# Shaping a minibinder against a PadR regulator

The target was a Bacteroidota protein containing the N-terminal domain of a PadR transcription regulator. Its binding site combined a helical face, where hydrophobic side chains sat beside lysine and arginine, with neighboring strands and a positively charged loop.

Target sequence: MSEYSLGSLEETILVIVLMKEESYGVEIAKVYENHVKQSISLPAIHIVLKRLEKKGLVKSSFGEPTPERGGKRKKYYQGTPAGYRIAQELQQRRSEMWSLVPKTSLQYGLI

Starting binder, 73 residues: GSGRSRREEEERELERFLQEFIREYEKDDDDDITLEEVIEIFIEVIEYDMDDFDDEIYDIAYKQARRLVKKFS

The two are predicted to dock like this:
């Protein structure tokens, strides 16, 4: 579907946002690096988050001011029902396609 | 001088960070995000995600970002 034709990075970030009730950019970057085993820049994270927000797949809100941050608020991101549905559909399609790959194969060194 | 050297280092770090946003923008072949939006994200990240810069540096970042928007608009 063209309207939710997500790039690999967009899909990955969307899934990470869906993992928790809410998250922020630095936290998302850490989760990405832990699971993908590759570094990612904070600018890349935030540009992707903006694209996802414009597509209605995530939303954002400001958290409460805290003394630790001198009264500054932190911006949090949350997945939307549309974001959940799209990510779920993409995962299901991927799983279905992978199920057609042979589980045993001399060509791939599997027996 | 400690104050001047630290200020200059912070300004260079800020410029490098801004250039990272510009590079990520330039990699993107989609036209659903504008340069102005990328600059706004840069300012928001400095204000809401980072605690490393004081208010004076924030003002400098804002001016640098707006100059870039005018240059490319």
């Amino acid at each position: 579907m063209s309207e939710y034709s997500l790039g690999s990075l967009e899909e990955t970030i969307l899934v990470i946002v869906l993992m928790k009730e809410e998250s922020y950019g630095v936290e998302i970057a850490k989760v990405y690096e832990n699971h993908v085993k590759q570094s990612i820049s904070l600018p890349a994270i935030h540009i992707v988050l903006k694209r996802l927000e414009k597509k209605g797949l995530v939303k954002s809100s400001f958290g409460e001011p805290t003394p630790e941050r001198g009264g500054k608020r932190k911006k949090y991101y949350q997945g939307t029902p549309a974001g959940y549905r799209i990510a779920q559909e993409l995962q299901q399609r991927r799983s279905e396609m992978w199920s057609l790959v042979p589980k045993t194969s001399l060509q791939y060194g599997l027996i | 001088g400690s104050g001047r050297s630290r200020r200059e280092e912070e300004e260079r770090e800020l410029e490098r960070f801004l250039q990272e946003f510009i590079r990520e923008y330039e990699k993107d072949d989609d036209d659903d995000i504008t340069l102005e939006e990328v600059i706004e994200i840069f300012i928001e990240v400095i204000e809401y995600d980072m605690d490393d810069f004081d208010d004076e540096i924030y003002d400098i970042a804002y001016k640098q970002a707006r100059r870039l928007v005018k240059k490319f608009s």

All structures and binding outcomes here were predicted by computer, and none was measured in an experiment. At each step, a script made substitutions in the running best, the most favorable binder so far.

## Two binder helices at the interface

Step 1 changed Asp28 to Leu and Asp30 to Ala. Asp28, in helix 1, had formed a salt bridge with target Arg51, while Asp30, in the following loop, lay near target Glu10. The predicted effect was positive, and both substitutions were kept. Leu28 rested against target Ile47, and Ala30 only grazed target Arg51. A new hydrophobic contact, relief from charge repulsion, or both may have helped.

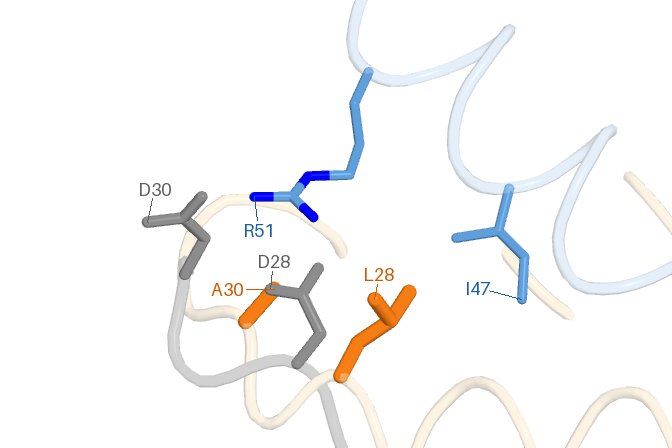
Asp28 to Leu and Asp30 to Ala near target Ile47 and Arg51, with old side chains gray, new ones orange and target residues blue. The close-ups each come from a single predicted structure, whose polar contacts are dashed; a bond that most other predictions lack is treated as absent in the text.

Step 2 altered helix 2: Ile41 to Asn, Glu47 to Trp and Tyr48 to Trp. Ile41 had lain against target His46, Ile47 and Lys50, Glu47 had brushed target Lys72, and Tyr48 had contacted target Phe62 and Arg69. Binding was predicted to weaken greatly, so the variant was dropped. Both tryptophans found packing partners, but Asn41 retained only target His46. Losing hydrophobic cover there may have outweighed the additions.

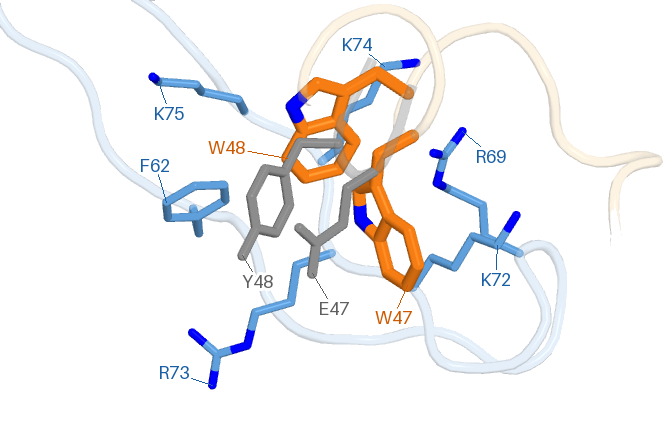
Tyr48 to Trp and Glu47 to Trp near target Phe62, Arg69 and Lys72 through Lys75.

Step 3 combined Glu24 to Leu, Leu28 to His and Asp55 to Ala. In helix 1, Glu24 had hydrogen-bonded to target Ser41 and Leu28 had covered target Ile47; Asp55, in helix 3, scarcely reached target Lys72. The predicted effect was strongly negative, and the running best stood. The variant could not be placed reliably, so disruption of the helix 1 contacts is only a possible cause.

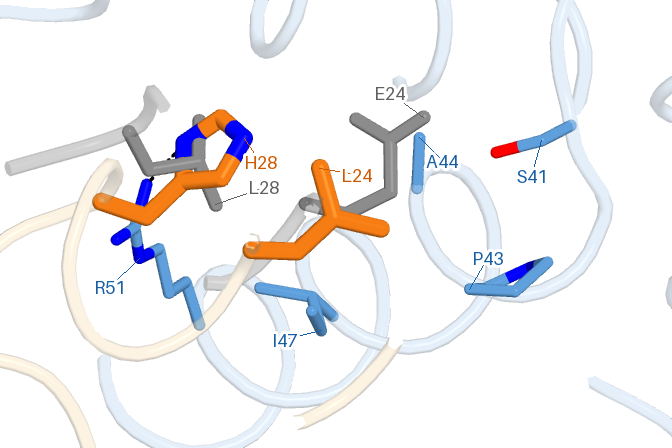
Glu24 to Leu and Leu28 to His near target Ser41, Pro43, Ala44, Ile47 and Arg51.

Step 4 shortened two helix 2 side chains, Ile41 to Val and Glu44 to Asp. Ile41 had touched target His46, Ile47 and Lys50, and Glu44 had paired with target Lys75. These substitutions were predicted to strengthen binding and were carried forward. Val41 still met target His46 and Lys50, Asp44 kept the salt bridge, and binder Asp32 gained one with target Lys55. Smaller residues of the same chemistry perhaps let the helix settle better.

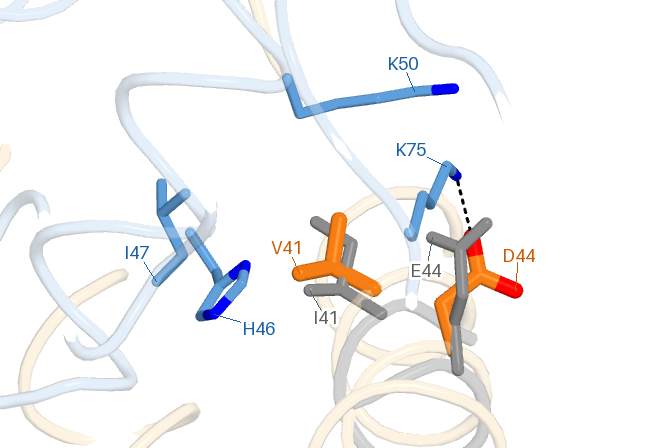
Ile41 to Val and Glu44 to Asp near target His46, Ile47, Lys50 and Lys75.

## The binder's acidic loop and its neighbors

Step 5 tried Asp32 to Glu, Asp44 to Glu and Phe53 to Leu. Asp32 had bridged target Arg51 and Lys55, Asp44 had paired with target Lys75, and Phe53, in the second loop, had skimmed target Lys72. Predicted binding fell sharply, and nothing was kept. Glu44 preserved its salt bridge, but Glu32 lost target Lys55. With the charges unchanged, side-chain length may have mattered.

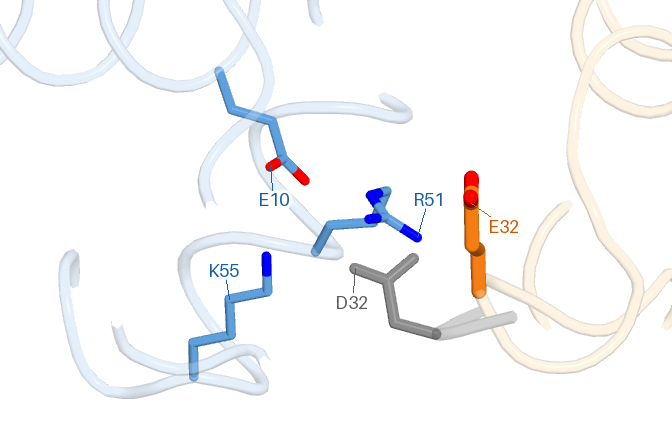
Asp32 to Glu near target Glu10, Arg51 and Lys55.

Step 6 brought Asp32 to Ser, Glu47 to Ala, Asp55 to Ala and Tyr58 to Lys. Asp32 had held target Arg51 and Lys55, while Asp55, Tyr58 and, faintly, Glu47 had met target Lys72. The set was discarded after a large negative predicted effect. Ser32 hydrogen-bonded to target Arg51, and the other three made no lasting contact. Stripping acids away from a positive surface probably cost attraction.

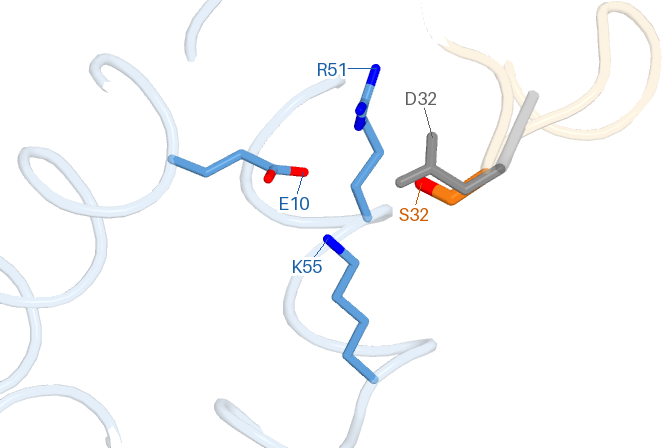
Asp32 to Ser near target Glu10, Arg51 and Lys55.

In step 7 came Tyr25 to Ile, Asp32 to Ser, Ile33 to Phe and Asp55 to Pro. Tyr25 had grazed target Ile47, Ile33 had leaned on target Lys50 and Arg51, and both aspartates had formed salt bridges. This was predicted to weaken binding severely and was rejected. No dependable binding arrangement emerged. Lost charges, a bulkier loop and a proline in helix 3 were all plausible causes.

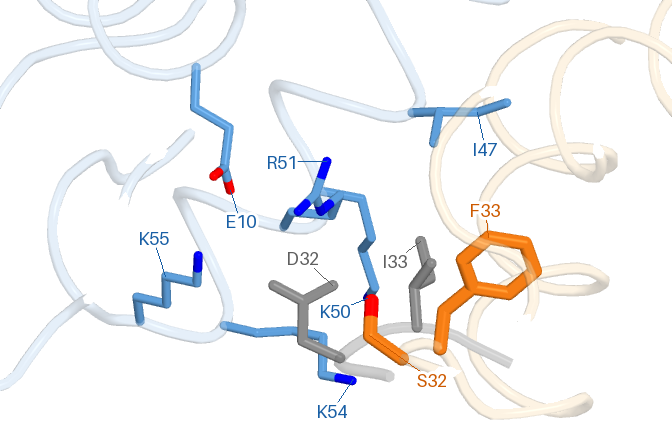
Asp32 to Ser and Ile33 to Phe, laid onto the earlier design's pose, near target Lys50, Arg51, Lys54 and Lys55.

Step 8 flanked the loop with Leu28 to Val and Glu37 to Gln. Leu28 had covered target Ile47, and Glu37 had formed a salt bridge with target Lys54. The running best stayed, as the predicted effect was strongly negative. Val28 hardly reached the target, and Gln37 replaced the salt bridge with a hydrogen bond. Either loosened contact could have been responsible.

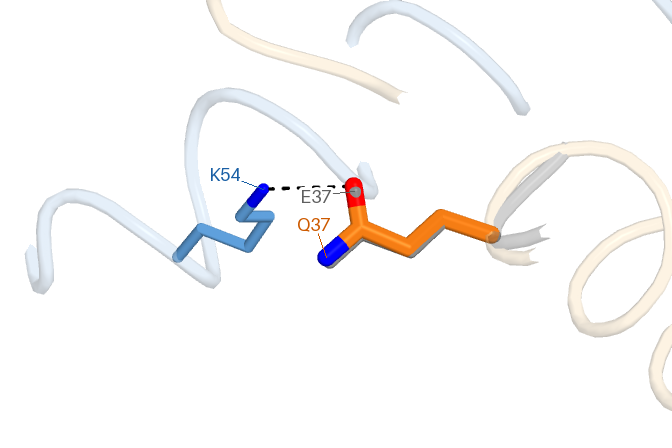
Glu37 to Gln beside target Lys54.

## The end of helix 2 and the helix 1 face

Step 9 changed Asp32 to Glu, Tyr48 to Asp and Met50 to Ala. Asp32 had bridged target Arg51 and Lys55, Tyr48 had rested on target Phe62, and both Tyr48 and Met50 had made backbone hydrogen bonds to target Arg69. Binding was predicted to be much weaker, and the variant was set aside. Glu32 lost target Lys55, Asp48 kept only the backbone bond, and Ala50 disengaged. Apparently nothing compensated for those losses.

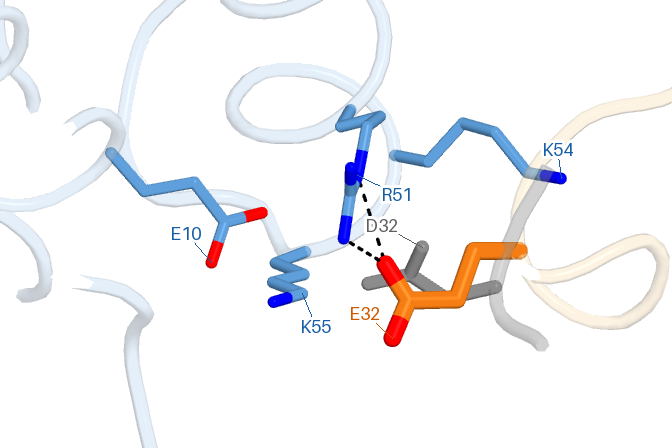
Asp32 to Glu near target Glu10, Arg51, Lys54 and Lys55.

Step 10 changed Phe17 to Ile, Val38 to Met and Tyr48 to Asp. The old residues had touched target Pro43, Ile47 and Phe62, respectively. The predicted effect was positive, making this the running best. The binder shifted, leaving Ile17 and Met38 without stable contacts. Asp48 nestled against target Gly25 and Val26, hydrogen-bonded to target His46 and paired with target Lys74. Given step 9, the aspartate's value seemed to depend on the accompanying substitutions and the new placement.

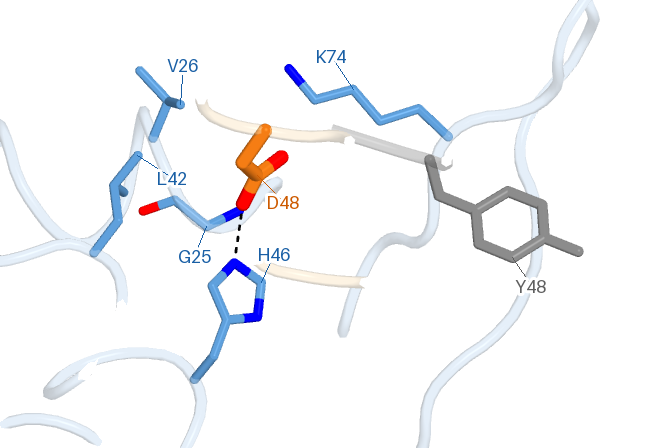
Tyr48 to Asp, with the old binder laid onto the new pose, near target Gly25, Val26, Leu42, His46 and Lys74.

Step 11 trimmed helix 1 with Phe21 to Val and Glu24 to Asp. Phe21 had covered target Pro43 and Ile47, and Glu24 had met target Ser41, Pro43 and Ala44. Predicted binding was essentially unchanged, and neither was adopted. Val21 still touched target Pro43 and Asp24 still hydrogen-bonded to target Ser41, suggesting that the aromatic ring was dispensable.

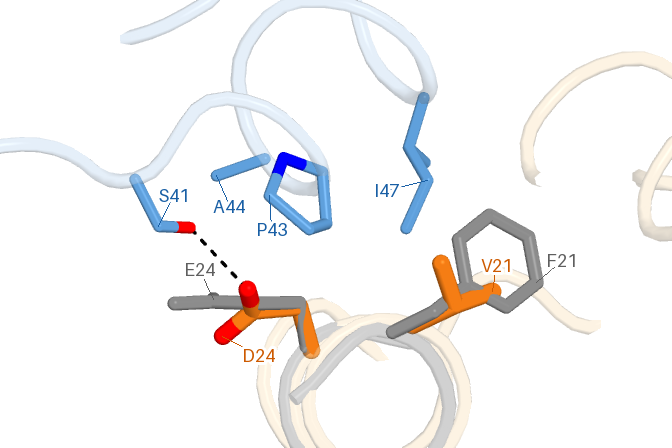
Glu24 to Asp and Phe21 to Val near target Ser41, Pro43, Ala44 and Ile47.

Step 12 introduced Leu28 to Val, Asp48 to Leu and Asp51 to Glu. Leu28 had sat against target Ala44 and Ile47, Asp48 had bonded to target His46 and Lys74, and Asp51 had brushed target Glu68 and Arg69. A steep drop in predicted binding ruled the set out. Its placement was too uncertain to assign contacts, although leucine cannot supply the polar bonds that Asp48 had made.

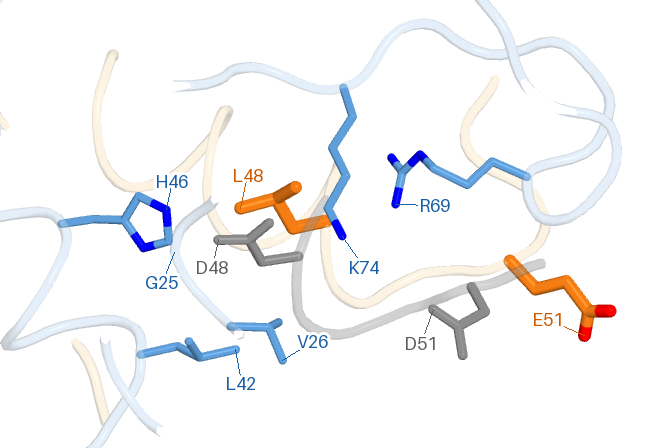
Asp48 to Leu and Asp51 to Glu near target Gly25, Val26, His46, Arg69 and Lys74.

Step 13 grouped Phe21 to Tyr, Glu24 to Lys, Leu28 to Val and Asp29 to Asn. The first three had lined the target from Ser41 to Arg51, while Asp29 barely reached target Arg51. They were predicted to weaken binding markedly and were dropped. Asn29 gained a backbone bond to target Arg51 as Val28 lost one, Tyr21 lost target Ile47, and Lys24 lost the hydrogen bond to target Ser41. The charge reversal may also have suited this basic face poorly.

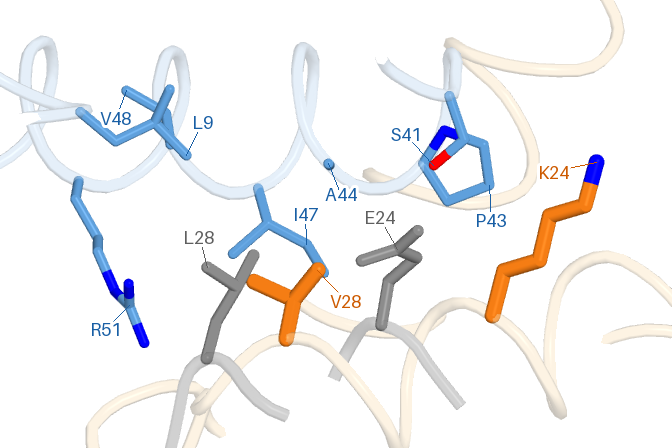
Leu28 to Val and Glu24 to Lys near target Ser41, Pro43, Ala44, Ile47 and Arg51.

## Along the target's central helix

Step 14 paired Glu20 to Ala with Asp32 to Glu. Glu20, in helix 1, had rested on target Ser41 and Pro43, and Asp32 had formed a salt bridge with target Arg51. The predicted effect was heavily negative, so both were discarded. Ala20 made only glancing contact, Glu32 lost the salt bridge, and binder Leu28 slipped off target Ala44 and Arg51. Helix 1 may have loosened in two places.

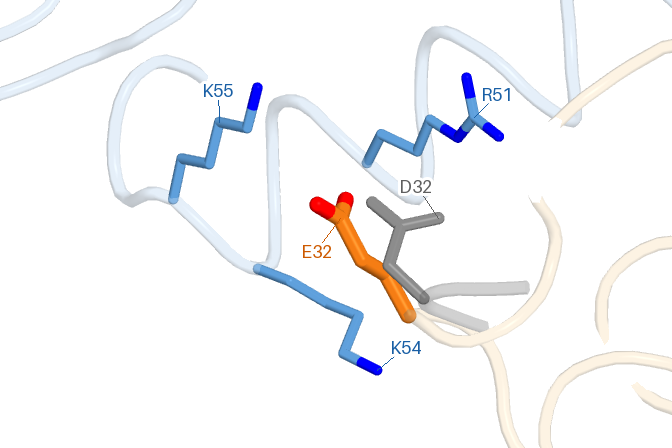
Asp32 to Glu near target Arg51, Lys54 and Lys55.

Step 15 altered both loops, with Ile33 to Val and Phe53 to Trp. Ile33 had leaned on target Lys50 and Arg51, and Phe53 had skimmed target Lys72. The predicted effect was neutral, leaving the running best in place. Val33 kept the same partners, which likely explains its tolerance. Trp53 added packing and a backbone bond to target Lys72, without evident net benefit.

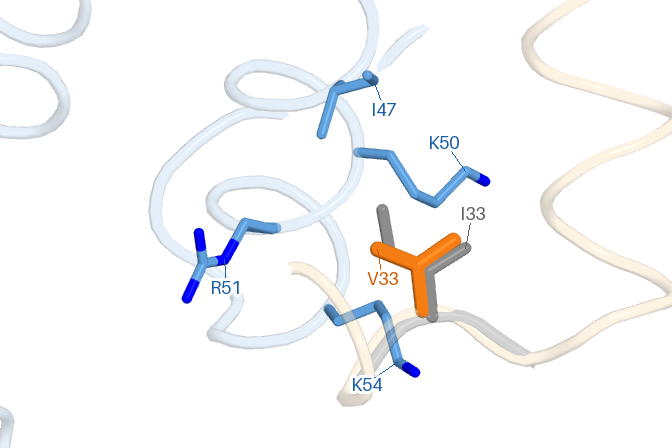
Ile33 to Val near target Ile47, Lys50, Arg51 and Lys54.

Step 16 combined Phe21 to Ala, Ile33 to Leu, Glu37 to Asp and Glu47 to Asn. Their target partners had been, in turn, Pro43 and Ile47; Lys50 and Arg51; Lys54; and Arg69. The set was predicted to strengthen binding and was kept. Ala21 retained target Pro43, Leu33 held both partners, Asp37 added target Lys50, and Asn47 gained hydrogen bonds to target Arg69 and the backbone of target Arg73. Binder Asp48 lost its salt bridge but bonded to the backbone of target Val26. Better hydrogen bonding may have helped, though no substitution was tested alone.

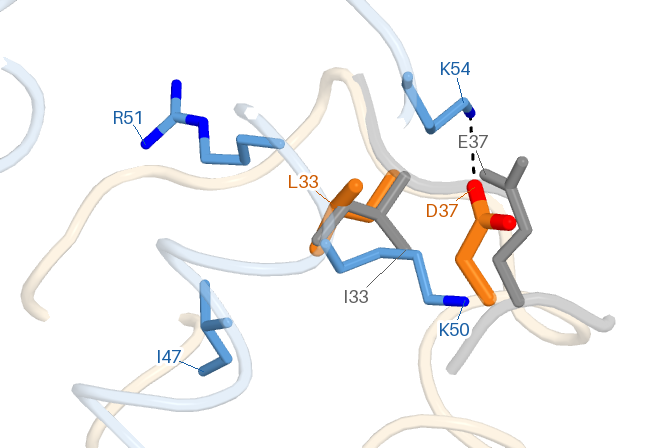
Ile33 to Leu and Glu37 to Asp near target Ile47, Lys50, Arg51 and Lys54.

Step 17 tried Glu20 to Gln, Glu24 to Asp and Arg66 to Lys. Both glutamates had contacted target Ser41 and Pro43, while Arg66, in helix 3, had no regular partner. Predicted binding hardly moved, and the running best remained. Gln20 kept its contacts, Asp24 still bonded to target Ser41, and Lys66 stayed uninvolved. Position 20 appeared to need reach more than charge.

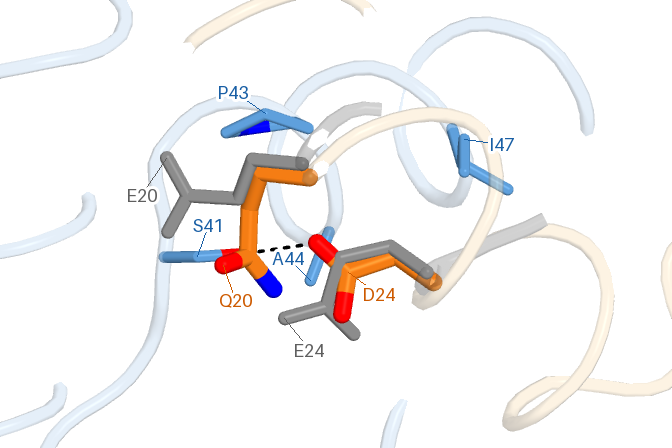
Glu24 to Asp and Glu20 to Gln near target Ser41, Pro43, Ala44 and Ile47.

Step 18 changed Val41 to Ala and Asp48 to His. Val41 had sat against target His46, Ile47 and Lys50, and Asp48 had hydrogen-bonded to target His46 and the backbone of target Gly25 and Val26. The pair was predicted to weaken binding drastically and was rejected. No trustworthy placement was found, but alanine may have left a gap, and histidine probably could not reproduce the carboxylate's bonds.

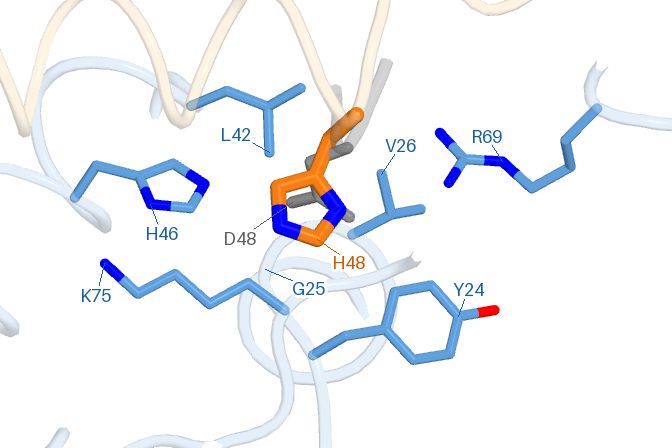
Asp48 to His near target Tyr24, Gly25, Val26, Leu42 and His46.

## The whole interface

The design from step 16 was the overall best, with far better predicted binding than the start and a confidently modelled interface.

Final sequence: GSGRSRREEEERELERILQEAIREYEKLDADDLTLEDMIEVFIDVINDDMDDFDDEIYDIAYKQARRLVKKFS

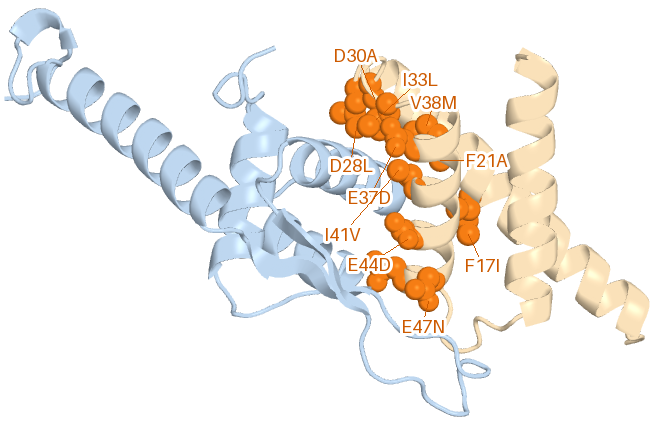
The final complex, with the target pale blue, the binder pale orange and side chains that differ from the start as orange spheres.

The predictions favored aliphatic side chains at binder positions 28, 33 and 41, covering target Ile47 and the hydrocarbon stems of target Lys50 and Arg51. Around these they favored short acids, with Asp32, Asp37 and Asp44 facing target Arg51, Lys54 and Lys75. Hydrogen bonds completed the interface: an acid at binder position 24 for target Ser41, Asn47 for the target's basic loop, and Asp48 for target His46 and the backbone at target Gly25 and Val26. Binder position 21 tolerated small residues.

Because substitutions came in groups, the cautions are patterns rather than proof. Every variant that replaced binder Asp32 fared much worse, even with glutamate, as did every one that replaced Leu28 or Asp48 once they were installed. The predictions also argued against Asn or Ala at binder position 41, and against removing the acid at 24 or 55.